# Design review: nanobody variants against toxin Doc

Target, the bacterial toxin Doc: MYYLTEDDIILLNTFLIKKYSPKEQIDVVEPTSLHMTVESPKQYVFGEELYPSIYLKAANLYRNIVMKHIFHNGNKRTAFMALNVFLRKNSLHLKVDSDEAVEFTVRIATERLEEEEIAKWIERHIE

Starting nanobody, numbered sequentially along the chain: EVQLVESGGGLVQPGRSLTLSCAASGFISDFYLMGWYRQAPGKQRELVAAIILDETAYADSVKGRFTISRDNAKNSIYLQMNSLRPEDTALYYCARLALGVRRREIVWGQGTQVTVSS

Predicted starting complex, target first:
Amino acid sequence: MYYLTEDDIILLNTFLIKKYSPKEQIDVVEPTSLHMTVESPKQYVFGEELYPSIYLKAANLYRNIVMKHIFHNGNKRTAFMALNVFLRKNSLHLKVDSDEAVEFTVRIATERLEEEEIAKWIERHIE
Amino acid sequence: EVQLVESGGGLVQPGRSLTLSCAASGFISDFYLMGWYRQAPGKQRELVAAIILDETAYADSVKGRFTISRDNAKNSIYLQMNSLRPEDTALYYCARLALGVRRREIVWGQGTQVTVSS
């Protein structure tokens, strides 16, 4: 199982700001939230994985970046790209229409979707 | 561990095209952030183009003229440079923006010279 690091997520945010919002500030505003976001998918409770499937791990990572306001800007774009990179590092290919991906990313925040629902969405879009 | 070797530089006239290649001796997956940088005499090294997965980004000065691409089968990245101008004259470097466990470490190639002159 391969996981993303804090530096990986920072690089993704930097890349996406330069591409899509080049006048926006590049800054980690919540470094504790960033640390917890990279550690959360690895967590155990009473000797059992809290997120036992790759889809739940991916959903947890994705949800946390959307909701925790880690960066000054680009959190939703960063979350979706981090999801793609995480899956690809673990030999899974996400295939989803761009408009659907944008809509679903917004829904995570506005509807406060939980990891289980997000994981189902991820799984049904794996090639 | 991974080594990057650039090629394809040369002397070209303004308005012409050139393709730079970067061959890697080690594995470069599409989840690495790869880039082309350039350094003109007396200036700072600057990012020209970057690629990760299917996403690309460009410096404003080259947008619309340069295209970065990746060929995973050849373990290589490319920079297609069209409509070259004298101000594009520089030493061009391929880079992997790889991150270490404790410290970020960029892998650099040795560079290939591009000279654009009348």
């Amino acid at each position: 199982m391969y996981y993303l690091t804090e530096d990986d997520i920072i690089l993704l945010n930097t890349f996406l700001i330069k591409k899509y919002s080049p006048k926006e500030q590049i800054d980690v505003v919540e470094p504790t939230s960033l640390h917890m976001t990279v550690e959360s998918p690895k967590q155990y409770v009473f000797g059992e994985e809290l997120y036992p499937s790759i889809y739940l791990k991916a959903a947890n990572l994705y949800r946390n970046i959307v909701m925790k306001h880690i960066f000054h800007n680009g959190n939703k774009r960063t979350a979706f790209m981090a999801l793609n990179v995480f899956l690809r590092k673990n030999s899974l290919h996400l295939k989803v229409d761009s408009d659907e991906a944008v809509e679903f990313t917004v829904r995570i925040a506005t509807e406060r979707l939980e990891e289980e629902e997000i994981a189902k969405w991820i799984e049904r879009h794996i090639e | 561990e991974v080594q990057l070797v650039e090629s394809g530089g040369g002397l070209v006239q303004p308005g012409r095209s050139l393709t730079l290649s970067c061959a890697a001796s080690g594995f470069i997956s599409d989840f690495y952030l790869m880039g082309w940088y350039r350094q003109a005499p007396g200036k700072q090294r600057e990012l020209v183009a970057a690629i990760i997965l299917d996403e690309t980004a460009y410096a404003d000065s080259v947008k619309g003229r340069f295209t970065i691409s990746r060929d995973n089968a050849k373990n290589s990245i490319y920079l297609q440079m069209n409509s070259l101008r004298p101000e594009d004259t520089a030493l061009y470097y391929c880079a992997r923006l790889a991150l270490g466990v404790r410290r970020r470490e960029i892998v650099w190639g040795q560079g290939t010279q591009v000279t654009v002159s009348s």

All structures and binding effects described here were computed, and none was measured.

## 1. L33F

L33F, in CDR1, was expected to leave binding about the same, so the starting nanobody remained the baseline. The leucine had rested against target L11 and F15, whereas phenylalanine kept only L11. Gains elsewhere may have offset that loss, including backbone hydrogen bonds from binder L99 to target K89 and from binder G100 to target D8.

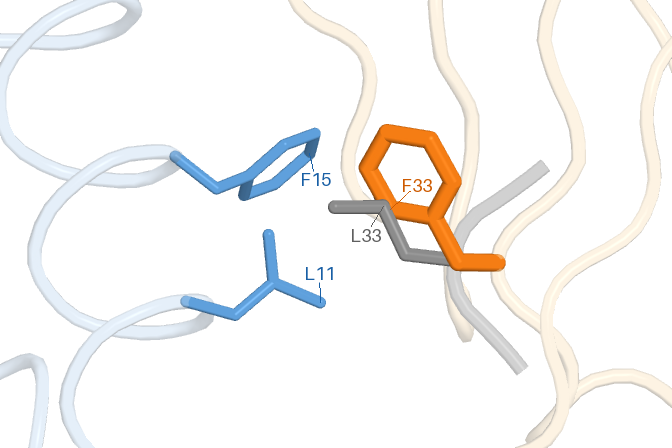
L33F beside target L11 and F15, with the old side chain in gray, the new one in orange and target residues in blue. Dashes in these pictures mark polar contacts in a single prediction; the discussion ignores those that don't recur across predictions.

## 2. L97F

The calculation neither favored nor disfavored L97F in CDR3, and it was not kept. The larger ring turned a glancing contact with target L11 into proper packing, but without any predicted benefit.

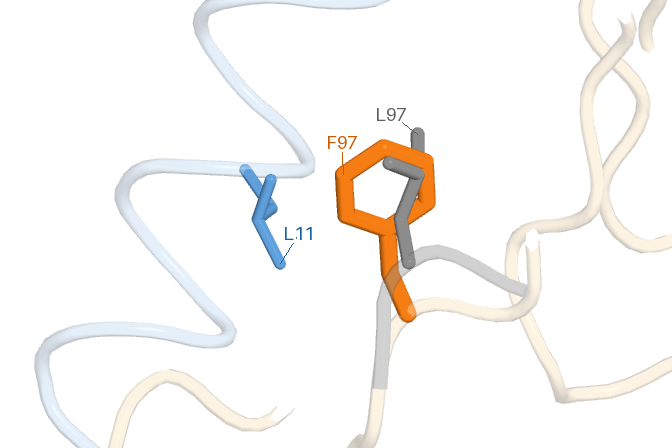
L97F next to target L11.

## 3. L99I

Another CDR3 mutant, L99I, was expected to bind about as well as the baseline, which stayed unchanged. Leucine had lain against target D8 and L11, and isoleucine retained the L11 contact. The position appeared to tolerate a differently branched hydrophobic side chain.

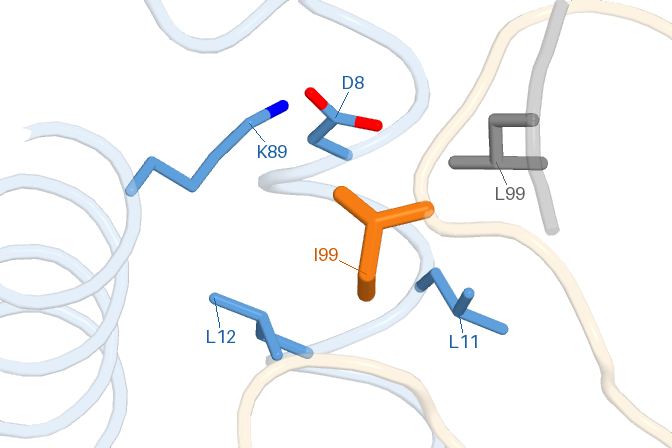
L99I with target D8, L11, L12 and K89, the old binder superimposed on the new pose.

## 4. L99K

L99K was expected to hurt binding greatly and was dropped. The mutant could not be placed reliably on the target, so its contacts were unknown. Although target D8 offered a nearby negative charge, the likely problem was putting a charged group where leucine had covered the hydrophobic target L11.

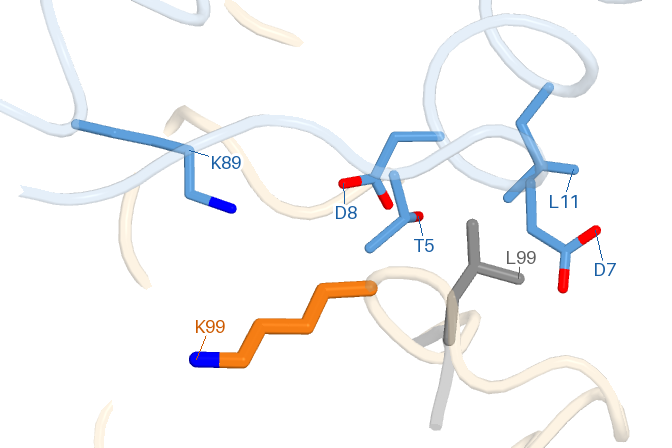
L99K overlaid on the baseline pose, with target T5, D7, D8, L11 and K89.

## 5. A50D+I52K

The CDR2 pair A50D+I52K was strongly disfavored by the calculation and was set aside. Both original residues had leaned on target F15, and binder I52 had also reached target M81. No dependable pose emerged for the mutant. Burying charges against this nonpolar patch was probably costly, though the two mutations' shares could not be separated.

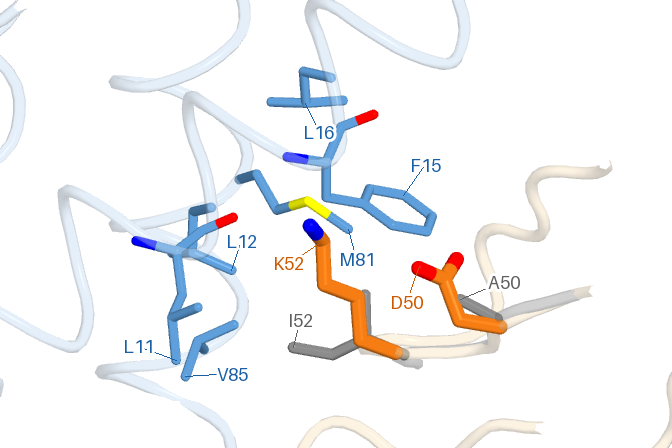
A50D+I52K overlaid on the baseline pose, among target residues including F15, M81 and V85.

## 6. E55I+L99K

Combining E55I in CDR2 with L99K gave what was expected to be a far weaker binder, and the baseline stood. Binder E55 had formed a salt bridge with target K19 and a hydrogen bond with target Y20, while lying against target F15 and M81. Isoleucine could supply neither polar interaction, and the mutant's placement was uncertain. Because L99K alone had already been strongly disfavored, the result said little about E55I.

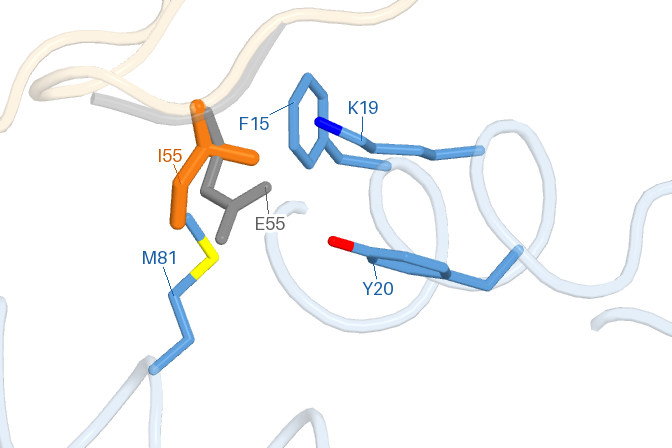
E55I overlaid on the baseline pose, with target F15, K19, Y20 and M81.

## 7. D30Y+E55R

D30Y+E55R, spanning CDR1 and CDR2, was expected to hurt and was not adopted. It removed the acidic partners of target R88 and K19, and the modelled complex was too uncertain to show what replaced them. Losing the R88 salt bridge or bringing arginine near the positive K19 could each have contributed.

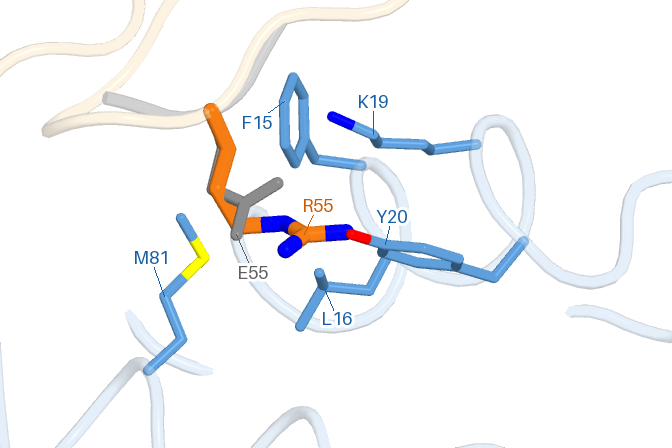
E55R overlaid on the baseline pose, near target F15, K19, Y20 and M81.

## 8. F31T+L97T

F31T+L97T, spanning CDR1 and CDR3, was expected to help greatly and became the baseline. Binder F31 had contacted only target K89, while the smaller threonine settled against target V85, R88 and K89. Binder T97 just grazed target L11, as leucine had.

Elsewhere, the backbones of binder L99 and G100 gained hydrogen bonds to target K89 and D8 respectively, and binder R104 formed a salt bridge with that same aspartate. Less bulk may have let the loops seat more closely, but neither mutation was tested alone. The same backbone bonds had appeared with L33F without a net gain, so they were unlikely to be the whole explanation.

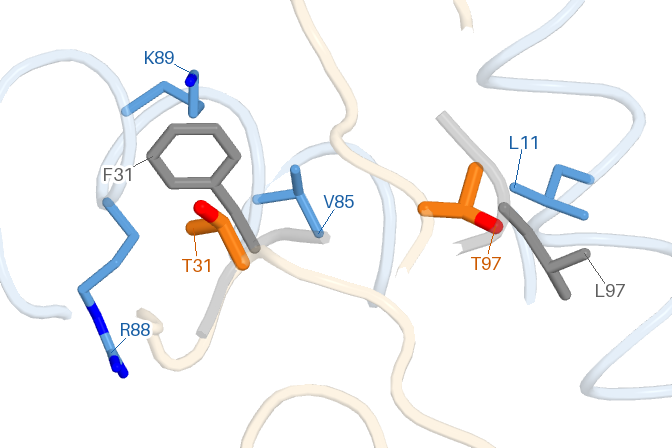
F31T+L97T with target L11, V85, R88 and K89.

## 9. A98V+I106T

The calculation favored the CDR3 pair A98V+I106T, and both mutations were carried forward. Neither original residue had held a steady contact with the target. Afterward, binder V98 only brushed target K89, binder T106 still had no lasting contact, and binder L53 lost its packing against target R88. These contacts did not explain the improvement.

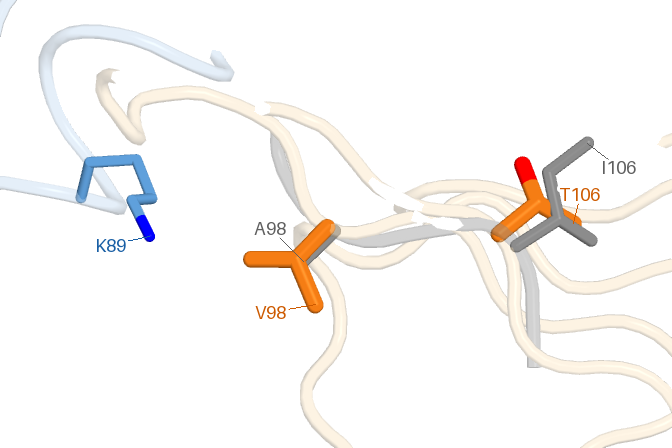
A98V+I106T with target K89.

## 10. L33P+Y58R

With L33P in CDR1 and Y58R in CDR2, the nanobody was expected to be a weaker binder, so neither was kept. Proline held on to target L11 but lost F15, and arginine gave up the tyrosine's faint contact with target K18. Target L12 traded binder L99 for I52, and binder L53 regained target R88. Since L33F had also lost F15 at no apparent cost, proline's backbone constraint or the change at position 58 seemed a likelier cause.

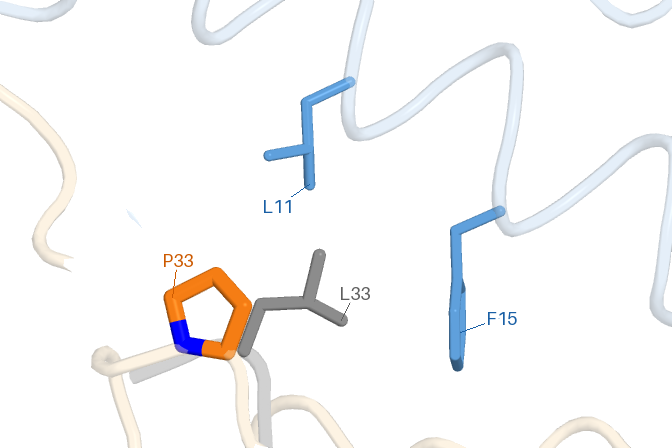
L33P beside target L11 and F15.

## 11. E55A

E55A was expected to make little difference, and the baseline kept its glutamate. Alanine lost the salt bridge to target K19, the hydrogen bond to target Y20 and the contact with target M81, but sat against target F15 and K19. The glutamate's polar bonds apparently added little overall, perhaps because they only just repaid the cost of shedding water.

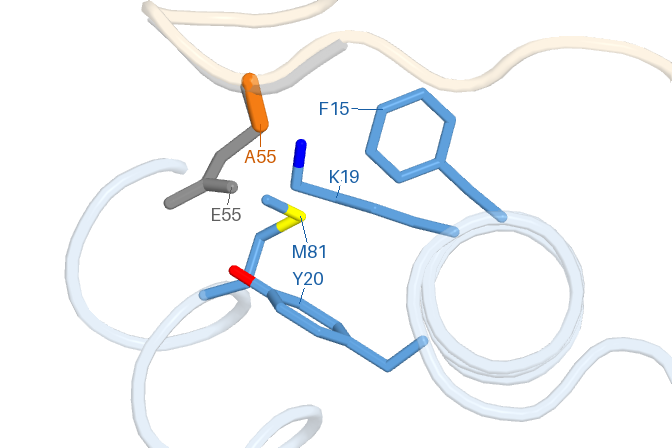
E55A with target F15, K19, Y20 and M81.

## 12. L99N+R104M

The calculation heavily disfavored L99N+R104M in CDR3, and the pair was discarded. Binder L99 had nestled against target D8, L11 and L12, with a backbone hydrogen bond to target K89. Asparagine stayed against target D8 and hydrogen-bonded to it and to target T5, but lost the other contacts. The bond from the binder G100 backbone to target D8 also disappeared.

At binder position 104, methionine preserved packing with target D7 and L11 but lacked arginine's hydrogen bond to the D7 backbone. Added contacts with target V85 and R88 did not compensate. Together with L99I and L99K, this suggested a need for hydrophobic character at position 99, although R104M may have shared the blame.

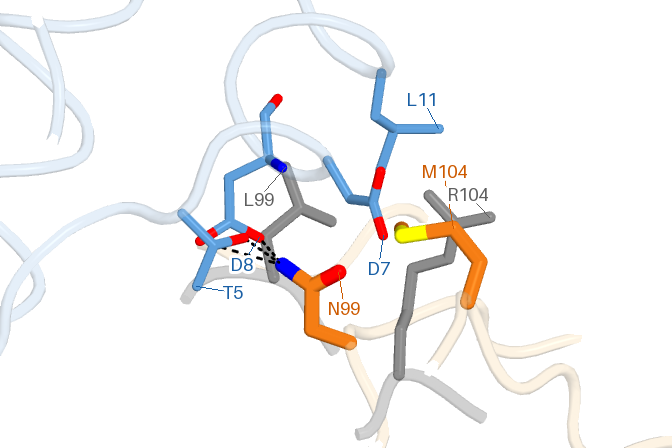
L99N+R104M with target T5, D7, D8 and L11, the old binder superimposed on the new pose.

## 13. T31Y+E55D

Binding was expected to suffer from T31Y+E55D, leaving the baseline as it was. Tyrosine contacted target R88 and K89, as threonine did in this baseline. The shorter aspartate kept the salt bridge to target K19 but lost the hydrogen bond to target Y20, and binder L99 lost its backbone bond to target K89. Because E55A had shed the Y20 bond harmlessly, renewed aromatic bulk at position 31 was the more plausible cause, though it was not isolated.

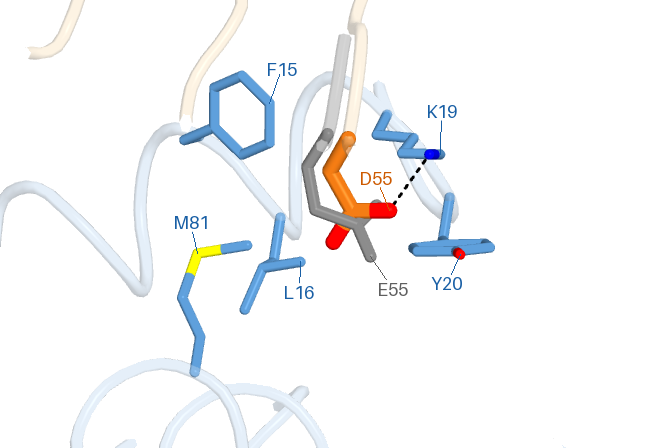
E55D with target F15, L16, K19, Y20 and M81.

## 14. Y32D

The CDR1 mutant Y32D was expected to be a stronger binder and became the baseline. Neither tyrosine nor aspartate made a stable target contact, but the neighboring binder T31 regained its packing against target V85. The effect was probably indirect, perhaps through loop shape or longer-range attraction to target R88 and K89.

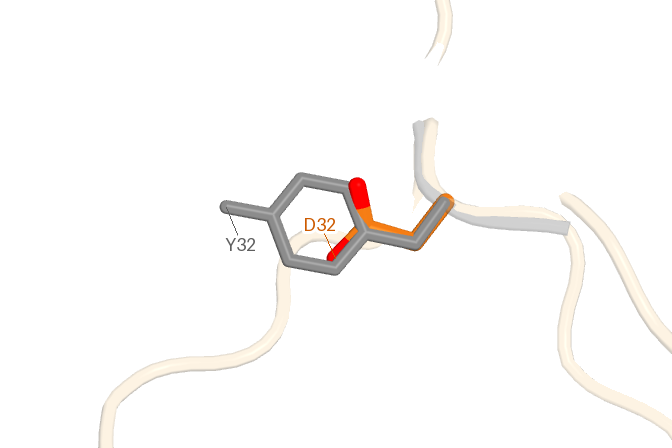
Y32D, with no target residue close enough to be drawn.

## 15. G100P+V101T

G100P+V101T in CDR3 was disfavored by the calculation and was not retained. Proline, which has no backbone amide hydrogen, lost glycine's bond to target D8 and only skimmed target Y3, T5, D8 and K89. Threonine engaged more than valine had, hydrogen-bonding to target T5, resting against target D7 and D8, and bonding to D8 through its backbone.

Binder T31 also gained a hydrogen bond to target K89, while binder R104 lost its bond to the target D7 backbone. The new contacts apparently could not make up for the lost bonds or a stiffer loop.

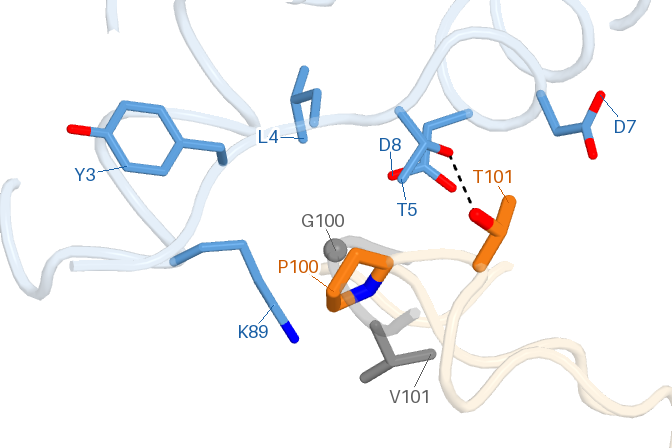
G100P+V101T with target Y3, L4, T5, D7, D8 and K89.

## The resulting design and what Doc wants from a binder

The best design carried F31T+Y32D+L97T+A98V+I106T. It was expected to be a far stronger binder than the starting nanobody, and its interface was modelled with confidence.

Final sequence: EVQLVESGGGLVQPGRSLTLSCAASGFISDTDLMGWYRQAPGKQRELVAAIILDETAYADSVKGRFTISRDNAKNSIYLQMNSLRPEDTALYYCARTVLGVRRRETVWGQGTQVTVSS

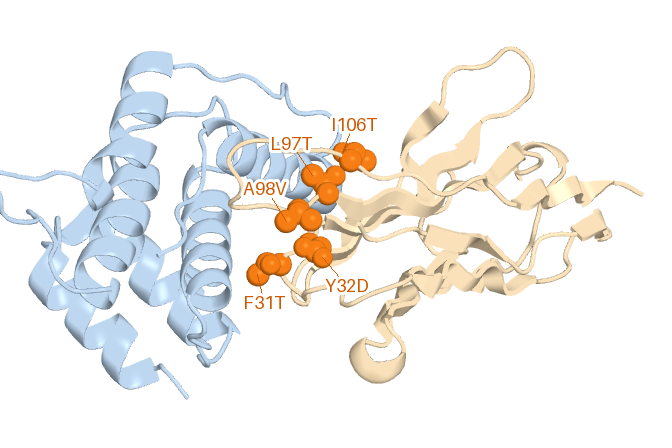
The whole final complex, with the target in pale blue, the binder in pale orange and side chains that differ from the start as orange spheres.

The predictions favored a nonpolar center, with binder L33, A50, I52 and A57 around target F15, binder L53 against target N84, V85 and R88, and binder L99 covering target L11 and L12. Position 99 accepted leucine or isoleucine, while larger rings at 33 and 97 brought no gain.

Around that center, the favored design paired binder D30 with target R88, placed a compact threonine at 31, and tied CDR3 to target K89, D8 and D7 through hydrogen bonds from binder L99, G100 and R104. Glutamate and alanine served about equally at 55. Binder positions with little direct contact also mattered, as Y32D and A98V+I106T showed.

The clearest thing to avoid, by these predictions, was lysine at 99. On evidence from paired mutations only, they also argued against asparagine at 99, charges at 50 and 52, aromatic bulk at 31, replacing both acids at 30 and 55, and proline at 33 or 100.